How does an antibody grip a surface where greasy side chains sit beside amides, acids and exposed backbone? It has to cover the hydrocarbon without stranding the polar groups. That was the problem posed by this site on small nuclear ribonucleoprotein E from teleost fish, where a helix lies beside a strand and its turn. All the structures and binding effects here were predicted by computer, and none was measured.

The target sequence: MAYRGQGQKVQKVMVQPINLIFRYLQNRSRIQVWLYEQVNMRIEGCIIGFDEYMNLVLDDAEEVHMKTKNRKPLGRIMLKGDNITLLQSVSN

The starting antibody Fv, numbered sequentially along each chain: VH: EVQLVESGGGLVQPDGSLRLSCAVSGYSITGFTLWNWIRQTPGKGLEWVASVDGSGSTYYNPSVKGRITISRDGSKNTFYLQMNSLRAEDTAVYYCAKVKIGGATAPFAVWGQGTLVTVSS VL: DIQLTQSPSSLSASVGDRVTITCRASKSISSGRINFLNWYQQKPGRAPKLLIYAASSLYSGVPSRFSGSGSGTDFTLTISSLQPEDFATYYCQQFEVGSYTFGQGTKVEIK

Co-folded model of the target and the binder:
């Protein structure tokens, strides 16, 4: 399997535009978080805080299993920035 | 510790151009933060001018859009304010500043000492 | 665009006085439990210094006599016992992505 062909698999967490994160926080947007080297599960939640390393505090967080679409409530969690590949708004 | 040092201020003729520089030490210009220019006119107070983030995305006060460009150079760990078509109302002390990320309200926590730009009449 | 109006524009006070400065926003600058309002102190010839962020959080190294409160549109900076080094101009500032706005300032002078 060519890990370069997946594009996302090779890269460490890229510097996200910080104003995107601020906009999600200010609008209380629910976001989906793509995790480094994890294709089967994503985290959804609302950002209520973050730091200079892009560690996120998410409120009303859920695990979302991508194959089954099952959701597991997590409550309030902190995600380490090093594990984040992509932030994406969940459609309103 | 993060330090910011402005340079490039001075006297300039109306309709002239000037480039300000903010040299950054103690933090990478491409890091996860926001780099800002704020100006202050005598007797008026503080006005945000422009911002650039670590990814290179730029943001401008509408009052200066079209005449002023913010940019950065990762190899020099420096960001810039290019000012064109300068007017008397652009006379100000220009500060560069970095936001504090924790707490999520983007306060300007680290400031340079300021550089004076004077547009002669 | 969000306007911030500070009150008063200036005041005279004595060392030891309790000083209160208000900042009113033209619309709410709160989202959830977060208040997007910061406070700065500026002395003549110097850059502003951050005092309070998120309306009530004390920045590192700021004396505990400084405090902030409020939410929505109405915010307050309080100095519980004014010291000689506190004579300065104070600014509130709001952050909405793509727009930073400062209040016009409140000058605190020695009586």

Round one combined heavy-chain F32D with light-chain I34Y. F32 had nestled among target I18, I21, F50, E52 and M54, while I34 lay against target L25. The pair scored far below the start, with no reliable binding pose. Putting a charge in that largely greasy patch was probably costly, though the tyrosine may have shared the blame.

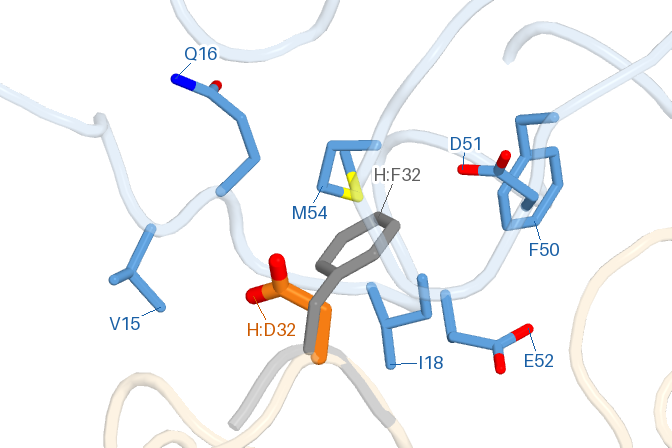
Heavy-chain F32D near target I18, F50, E52 and M54, with the old side chain gray, the new one orange and the target blue. Dashes in these pictures mark polar contacts in a single prediction; the text goes by what most predictions agree on, which may be fewer bonds.

Round two made one replacement, heavy-chain Y59M, where the tyrosine had rested on target N19. It came out ahead in the prediction and was kept. Methionine only grazed N19, so extra packing there was no explanation. Elsewhere, light-chain R33 was no longer close to target R76, which may have eased a repulsion.

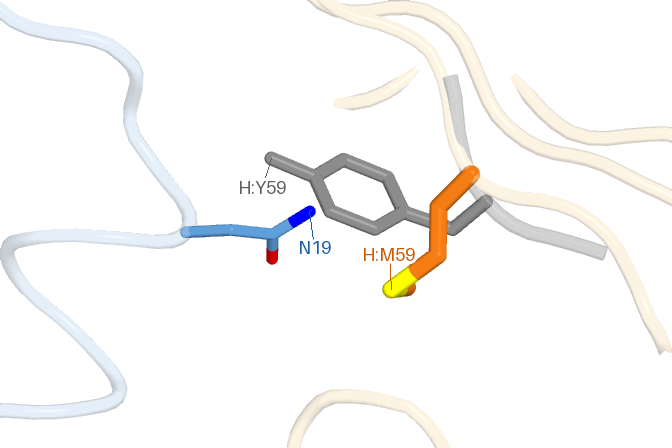
Heavy-chain Y59M beside target N19.

Next came heavy-chain S55F, at a serine that just brushed target P17. It scored about level with the best design so far and was left behind. The ring reached target I18, but heavy-chain I101 lost its contact there, perhaps an even trade.

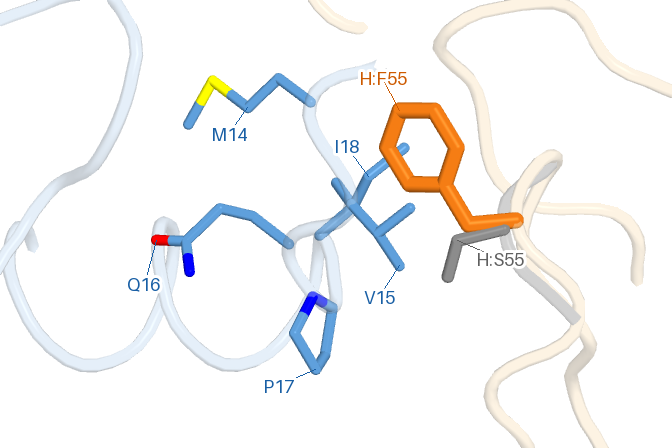
Heavy-chain S55F near target P17 and I18.

Round four joined heavy-chain D53L/A106W to light-chain S31T. D53 had hydrogen-bonded to the backbone of target I18, A106 had touched target F22, and S31 had bonded to the backbone of target Q26. The variant fell far behind in the prediction and could not be placed confidently. Leucine cannot make the aspartate's bond, and tryptophan may have been too bulky, but the effects were not separable.

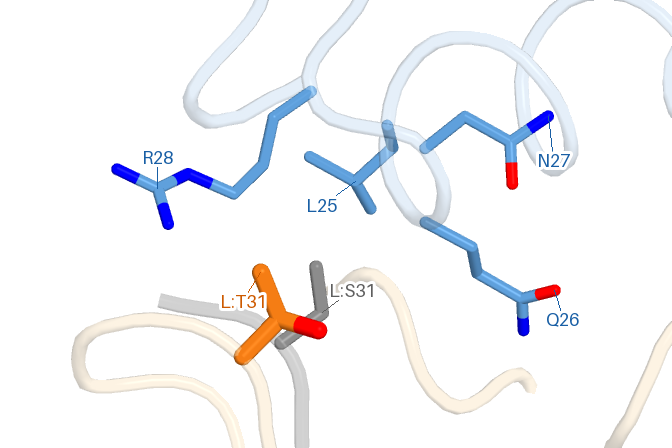
Light-chain S31T near target L25, Q26 and R28, with the variant laid onto the earlier design's pose.

Round five tried heavy-chain A106L with light-chain F36S/F95S. A106 and F95 had both met target F22, and F36 had covered target L25 and Q26. This scored below the best design so far. Leucine reached I18 and F50 as well as F22, but the serines gave up the rings' packing, which likely outweighed that gain.

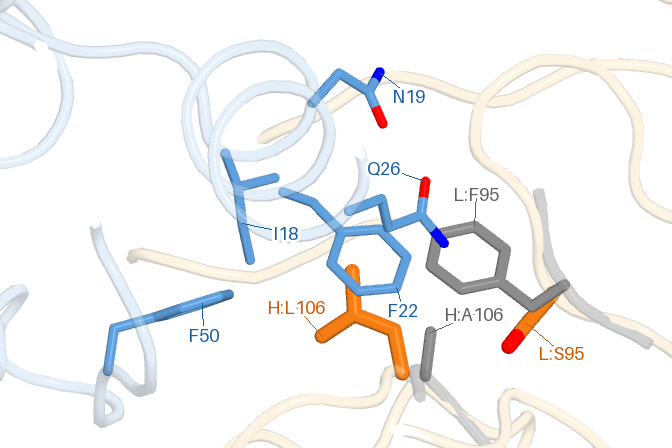
Heavy-chain A106L and light-chain F95S around target I18, F22, Q26 and F50.

Round six paired heavy-chain S55G with light-chain E96R, at residues that had only skimmed target P17 and Q26, respectively. The pair came out ahead in the prediction and was carried forward. Neither new residue made a substantial contact, but heavy-chain G103 gained a backbone hydrogen bond to the backbone of target F50. Any benefit was probably indirect, perhaps through loop shape or overall charge.

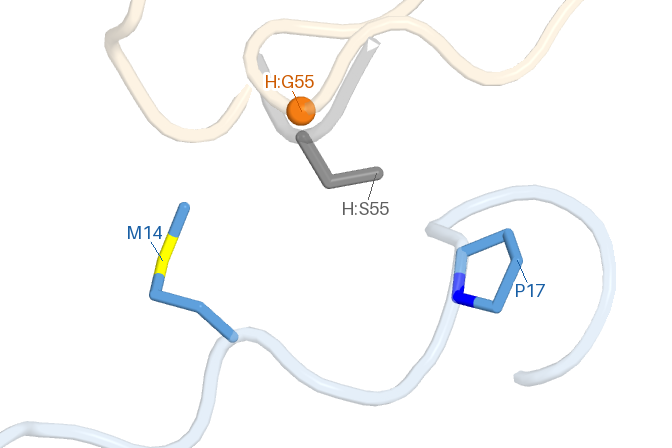
Heavy-chain S55G near target M14 and P17.

Round seven was heavy-chain D53N/I101L. D53 still held the backbone of target I18, and I101 lay across target F22, F50, D51 and E52. The score landed far below the best design so far. Leucine preserved those contacts and added I18, whereas asparagine lost the hydrogen bond, making it the likelier culprit.

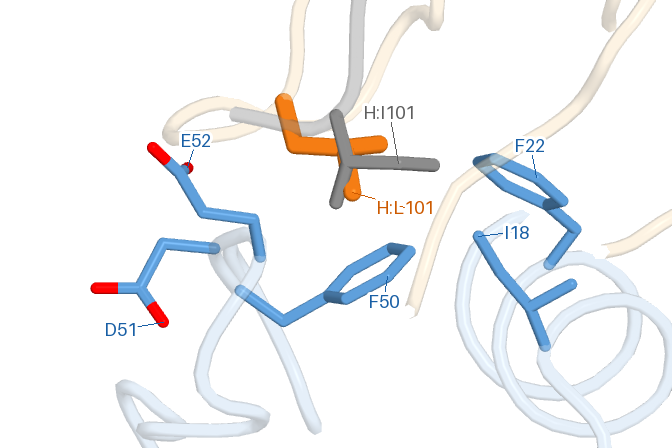
Heavy-chain I101L among target I18, F22, F50, D51 and E52.

In round eight, heavy-chain I29V/I101L coupled the same leucine replacement with one at a position lacking steady target contact. The prediction was essentially unchanged, and neither was kept. L101 and heavy-chain G102 gained hydrogen bonds through their backbones to target E52 and F50, while light-chain V97 lost packing on target N19 and F22. Leucine thus appeared tolerable.

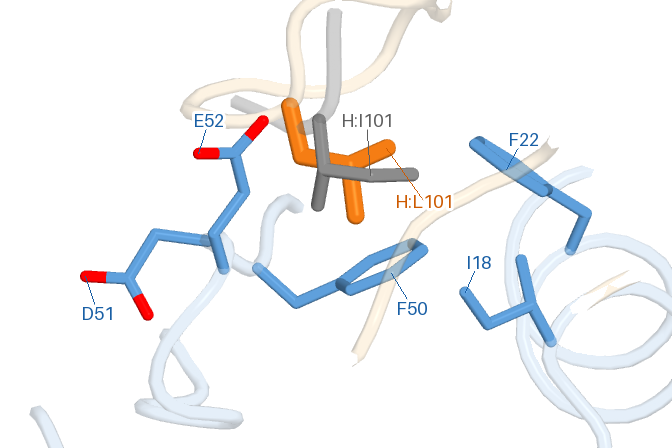
Heavy-chain I101L beside target F22, F50, D51 and E52.

Round nine tested heavy-chain D53N alone, at the aspartate bonded to target I18. It came out far behind in the prediction. Asparagine still touched I18, but the hydrogen bond vanished, as did the one between heavy-chain G103 and target F50. I18 sits at the start of a helix, where backbone NH groups lack partners, and a negative carboxylate plausibly suited that spot better than a neutral amide.

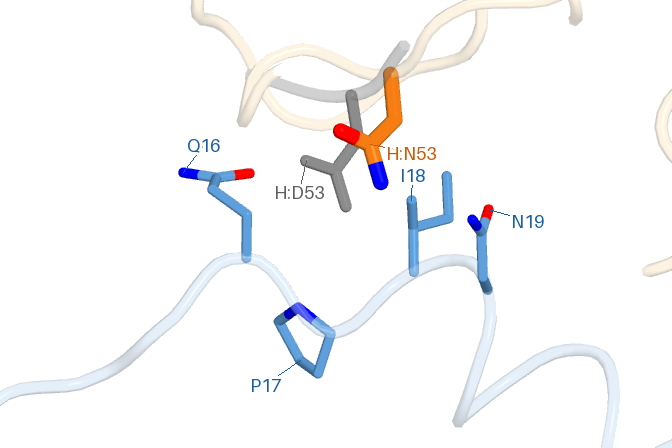
Heavy-chain D53N near target P17, I18 and N19.

Round ten used heavy-chain D53N/M59D/I101L, changing the partners of target I18, N19 and the stretch from F50 to E52. It scored below the best design so far. N53 bonded instead to target N19 and the backbone of Q16, D59 hardly reached N19, and heavy-chain F32 slipped off target I21. The new bonds may have compensated only partly for the one lost to I18.

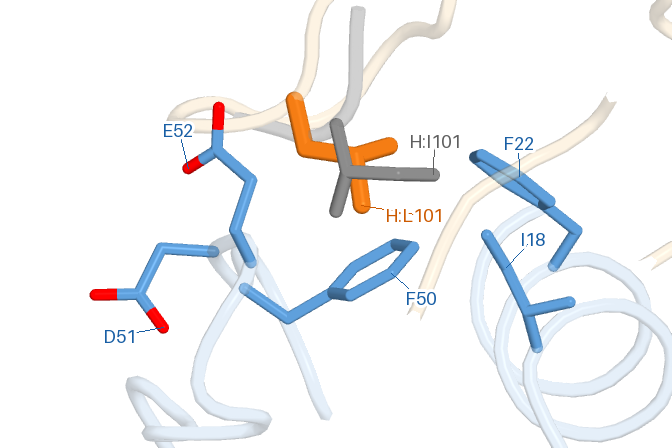
Heavy-chain I101L near target I18, F22, F50 and E52.

Round eleven brought heavy-chain T30N/S57D/I101L. T30 had no lasting target contact, S57 leaned on target P17, and I101 spanned target F22, F50, D51 and E52. The trio scored above the best design so far and took its place. N30 stayed clear of the target, D57 remained on P17, and the backbone bonds of round eight reappeared. Target E52 also gained packing from heavy-chain Y27 and a salt bridge with heavy-chain K98. Better pairing of that acid probably helped, though no single replacement could claim the credit.

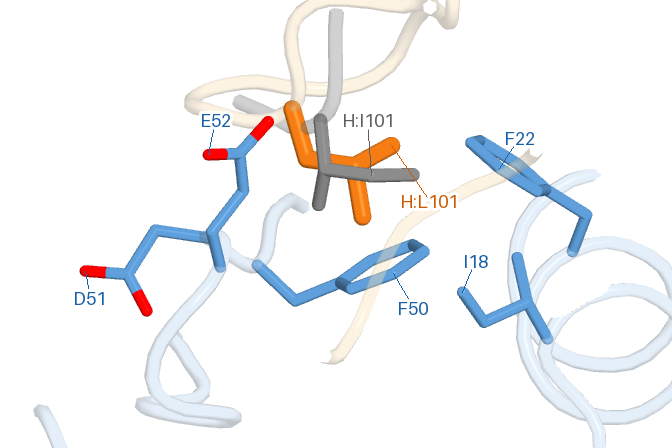
Heavy-chain I101L next to target F50, D51 and E52.

Round twelve combined heavy-chain D53N/G103R with light-chain I34L. D53 and G103 had bonded to the target backbone at I18 and F50, and I34 had lightly touched target L25 and I48. The variant scored far below the best design so far, without a trustworthy pose. Besides the loss of the aspartate, arginine may have crowded a loop lying close against the strand.

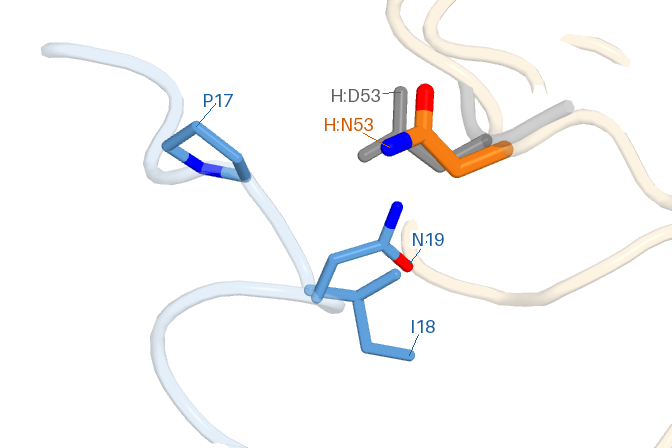
Heavy-chain D53N beside target P17, I18 and N19.

Round thirteen applied heavy-chain D53N alone to the updated design, where D53 still bonded to target I18. Again the prediction put it far behind. Asparagine bonded to target N19 instead, and heavy-chain L101 lost its packing on target F22 and its bond to E52. The aspartate seemed to help position the wider interface.

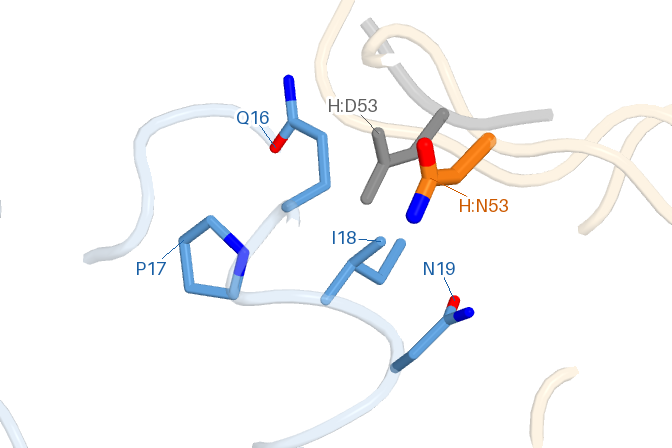
Heavy-chain D53N near target Q16, I18 and N19.

Round fourteen put heavy-chain D53N with light-chain S31N, altering the residues bonded to the target backbone at I18 and Q26. It scored below the best design so far. N31 switched to hydrogen bonds with target L25 and R28, while N53 again lacked the I18 bond. The setback was smaller than with D53N alone, so N31 may have softened it.

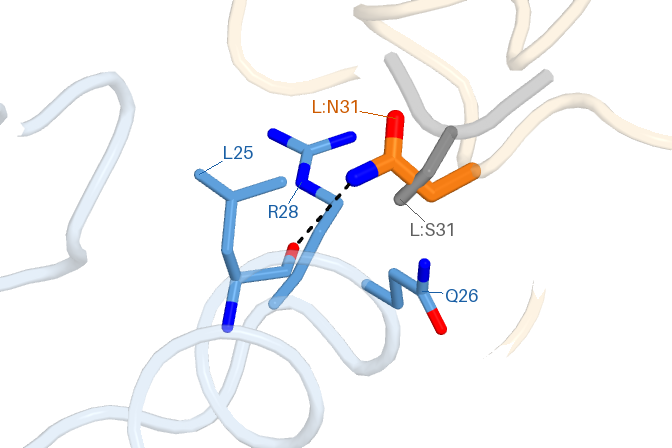
Light-chain S31N near target L25, Q26 and R28.

Round fifteen was heavy-chain D57F/L101Q/A106D. D57 had rested on target P17, and L101 and A106 had both contacted target F22, with L101 also covering F50. It came out far behind in the prediction, and no dependable pose emerged. Pressing an amide and an acid onto aromatic rings was a likely cause, although F57 could have contributed.

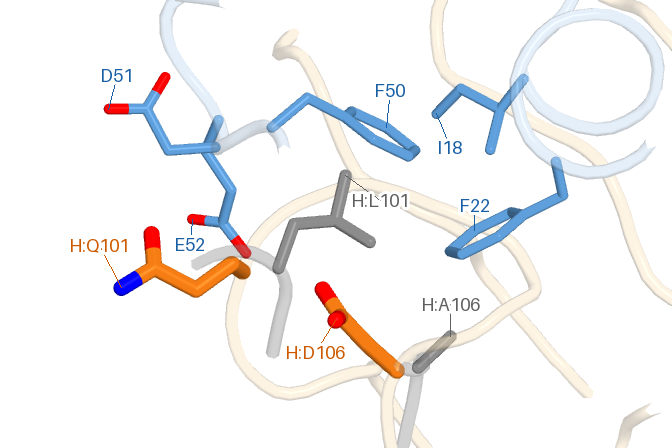
Heavy-chain L101Q/A106D near target F22, F50 and E52, with the variant laid onto the earlier design's pose.

Round sixteen joined heavy-chain L101I/A104S to light-chain F36L. L101 had bonded through its backbone to target E52, while A104 and F36 had flanked target L25. The score fell below the best design so far. S104 gained a bond to the backbone of target F50, but L36 lost L25, and E52 lost its bonds to heavy-chain Y27, K98 and position 101. Those losses presumably dominated.

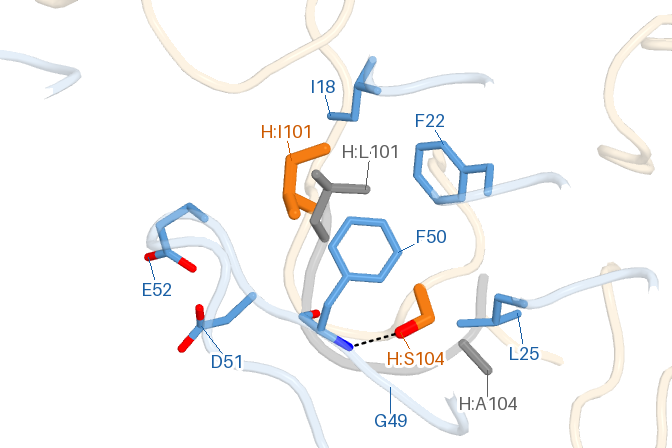
Heavy-chain L101I/A104S near target L25, F50 and E52.

The best design overall was therefore that of round eleven, carrying heavy-chain T30N/S55G/S57D/Y59M/I101L and light-chain E96R. It scored far above the start, with a confidently predicted interface.

Its sequence: VH: EVQLVESGGGLVQPDGSLRLSCAVSGYSINGFTLWNWIRQTPGKGLEWVASVDGGGDTMYNPSVKGRITISRDGSKNTFYLQMNSLRAEDTAVYYCAKVKLGGATAPFAVWGQGTLVTVSS VL: DIQLTQSPSSLSASVGDRVTITCRASKSISSGRINFLNWYQQKPGRAPKLLIYAASSLYSGVPSRFSGSGSGTDFTLTISSLQPEDFATYYCQQFRVGSYTFGQGTKVEIK

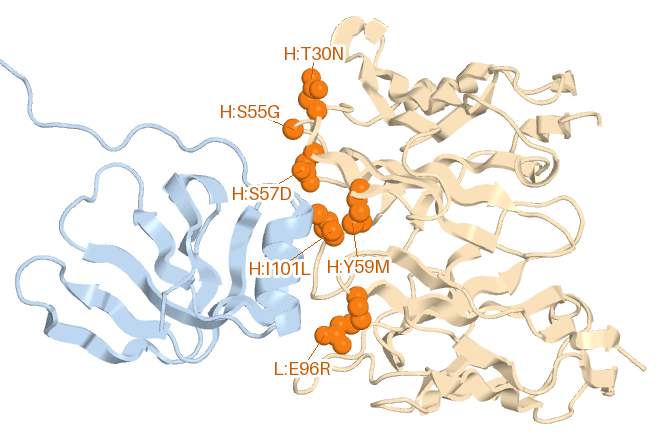
The final complex, with the target pale blue, the binder pale orange and side chains that differ from the start as orange spheres.

So what did this target want? Most clearly, the predictions favored aspartate at heavy-chain 53, bonded to the backbone of target I18; even asparagine was a poor substitute. With less certainty, because replacements came in groups, they favored hydrophobic cover for target I18, F22, L25 and F50: phenylalanine at heavy-chain 32 and light-chain 36 and 95, leucine or isoleucine at heavy-chain 101, and small alanines at heavy-chain 104 and 106.

Around that core, the preferred model paired heavy-chain G102 and G103 with the backbone of target F50, heavy-chain Y27 and K98 with target E52, and light-chain S31, F95 and V97 with target Q26. Gains came with changes that included the rim, such as methionine at heavy-chain 59. The predictions argued against putting charges on the greasy patch, shrinking the aromatic rings, crowding the glycines, or giving up the aspartate at the start of the target's helix.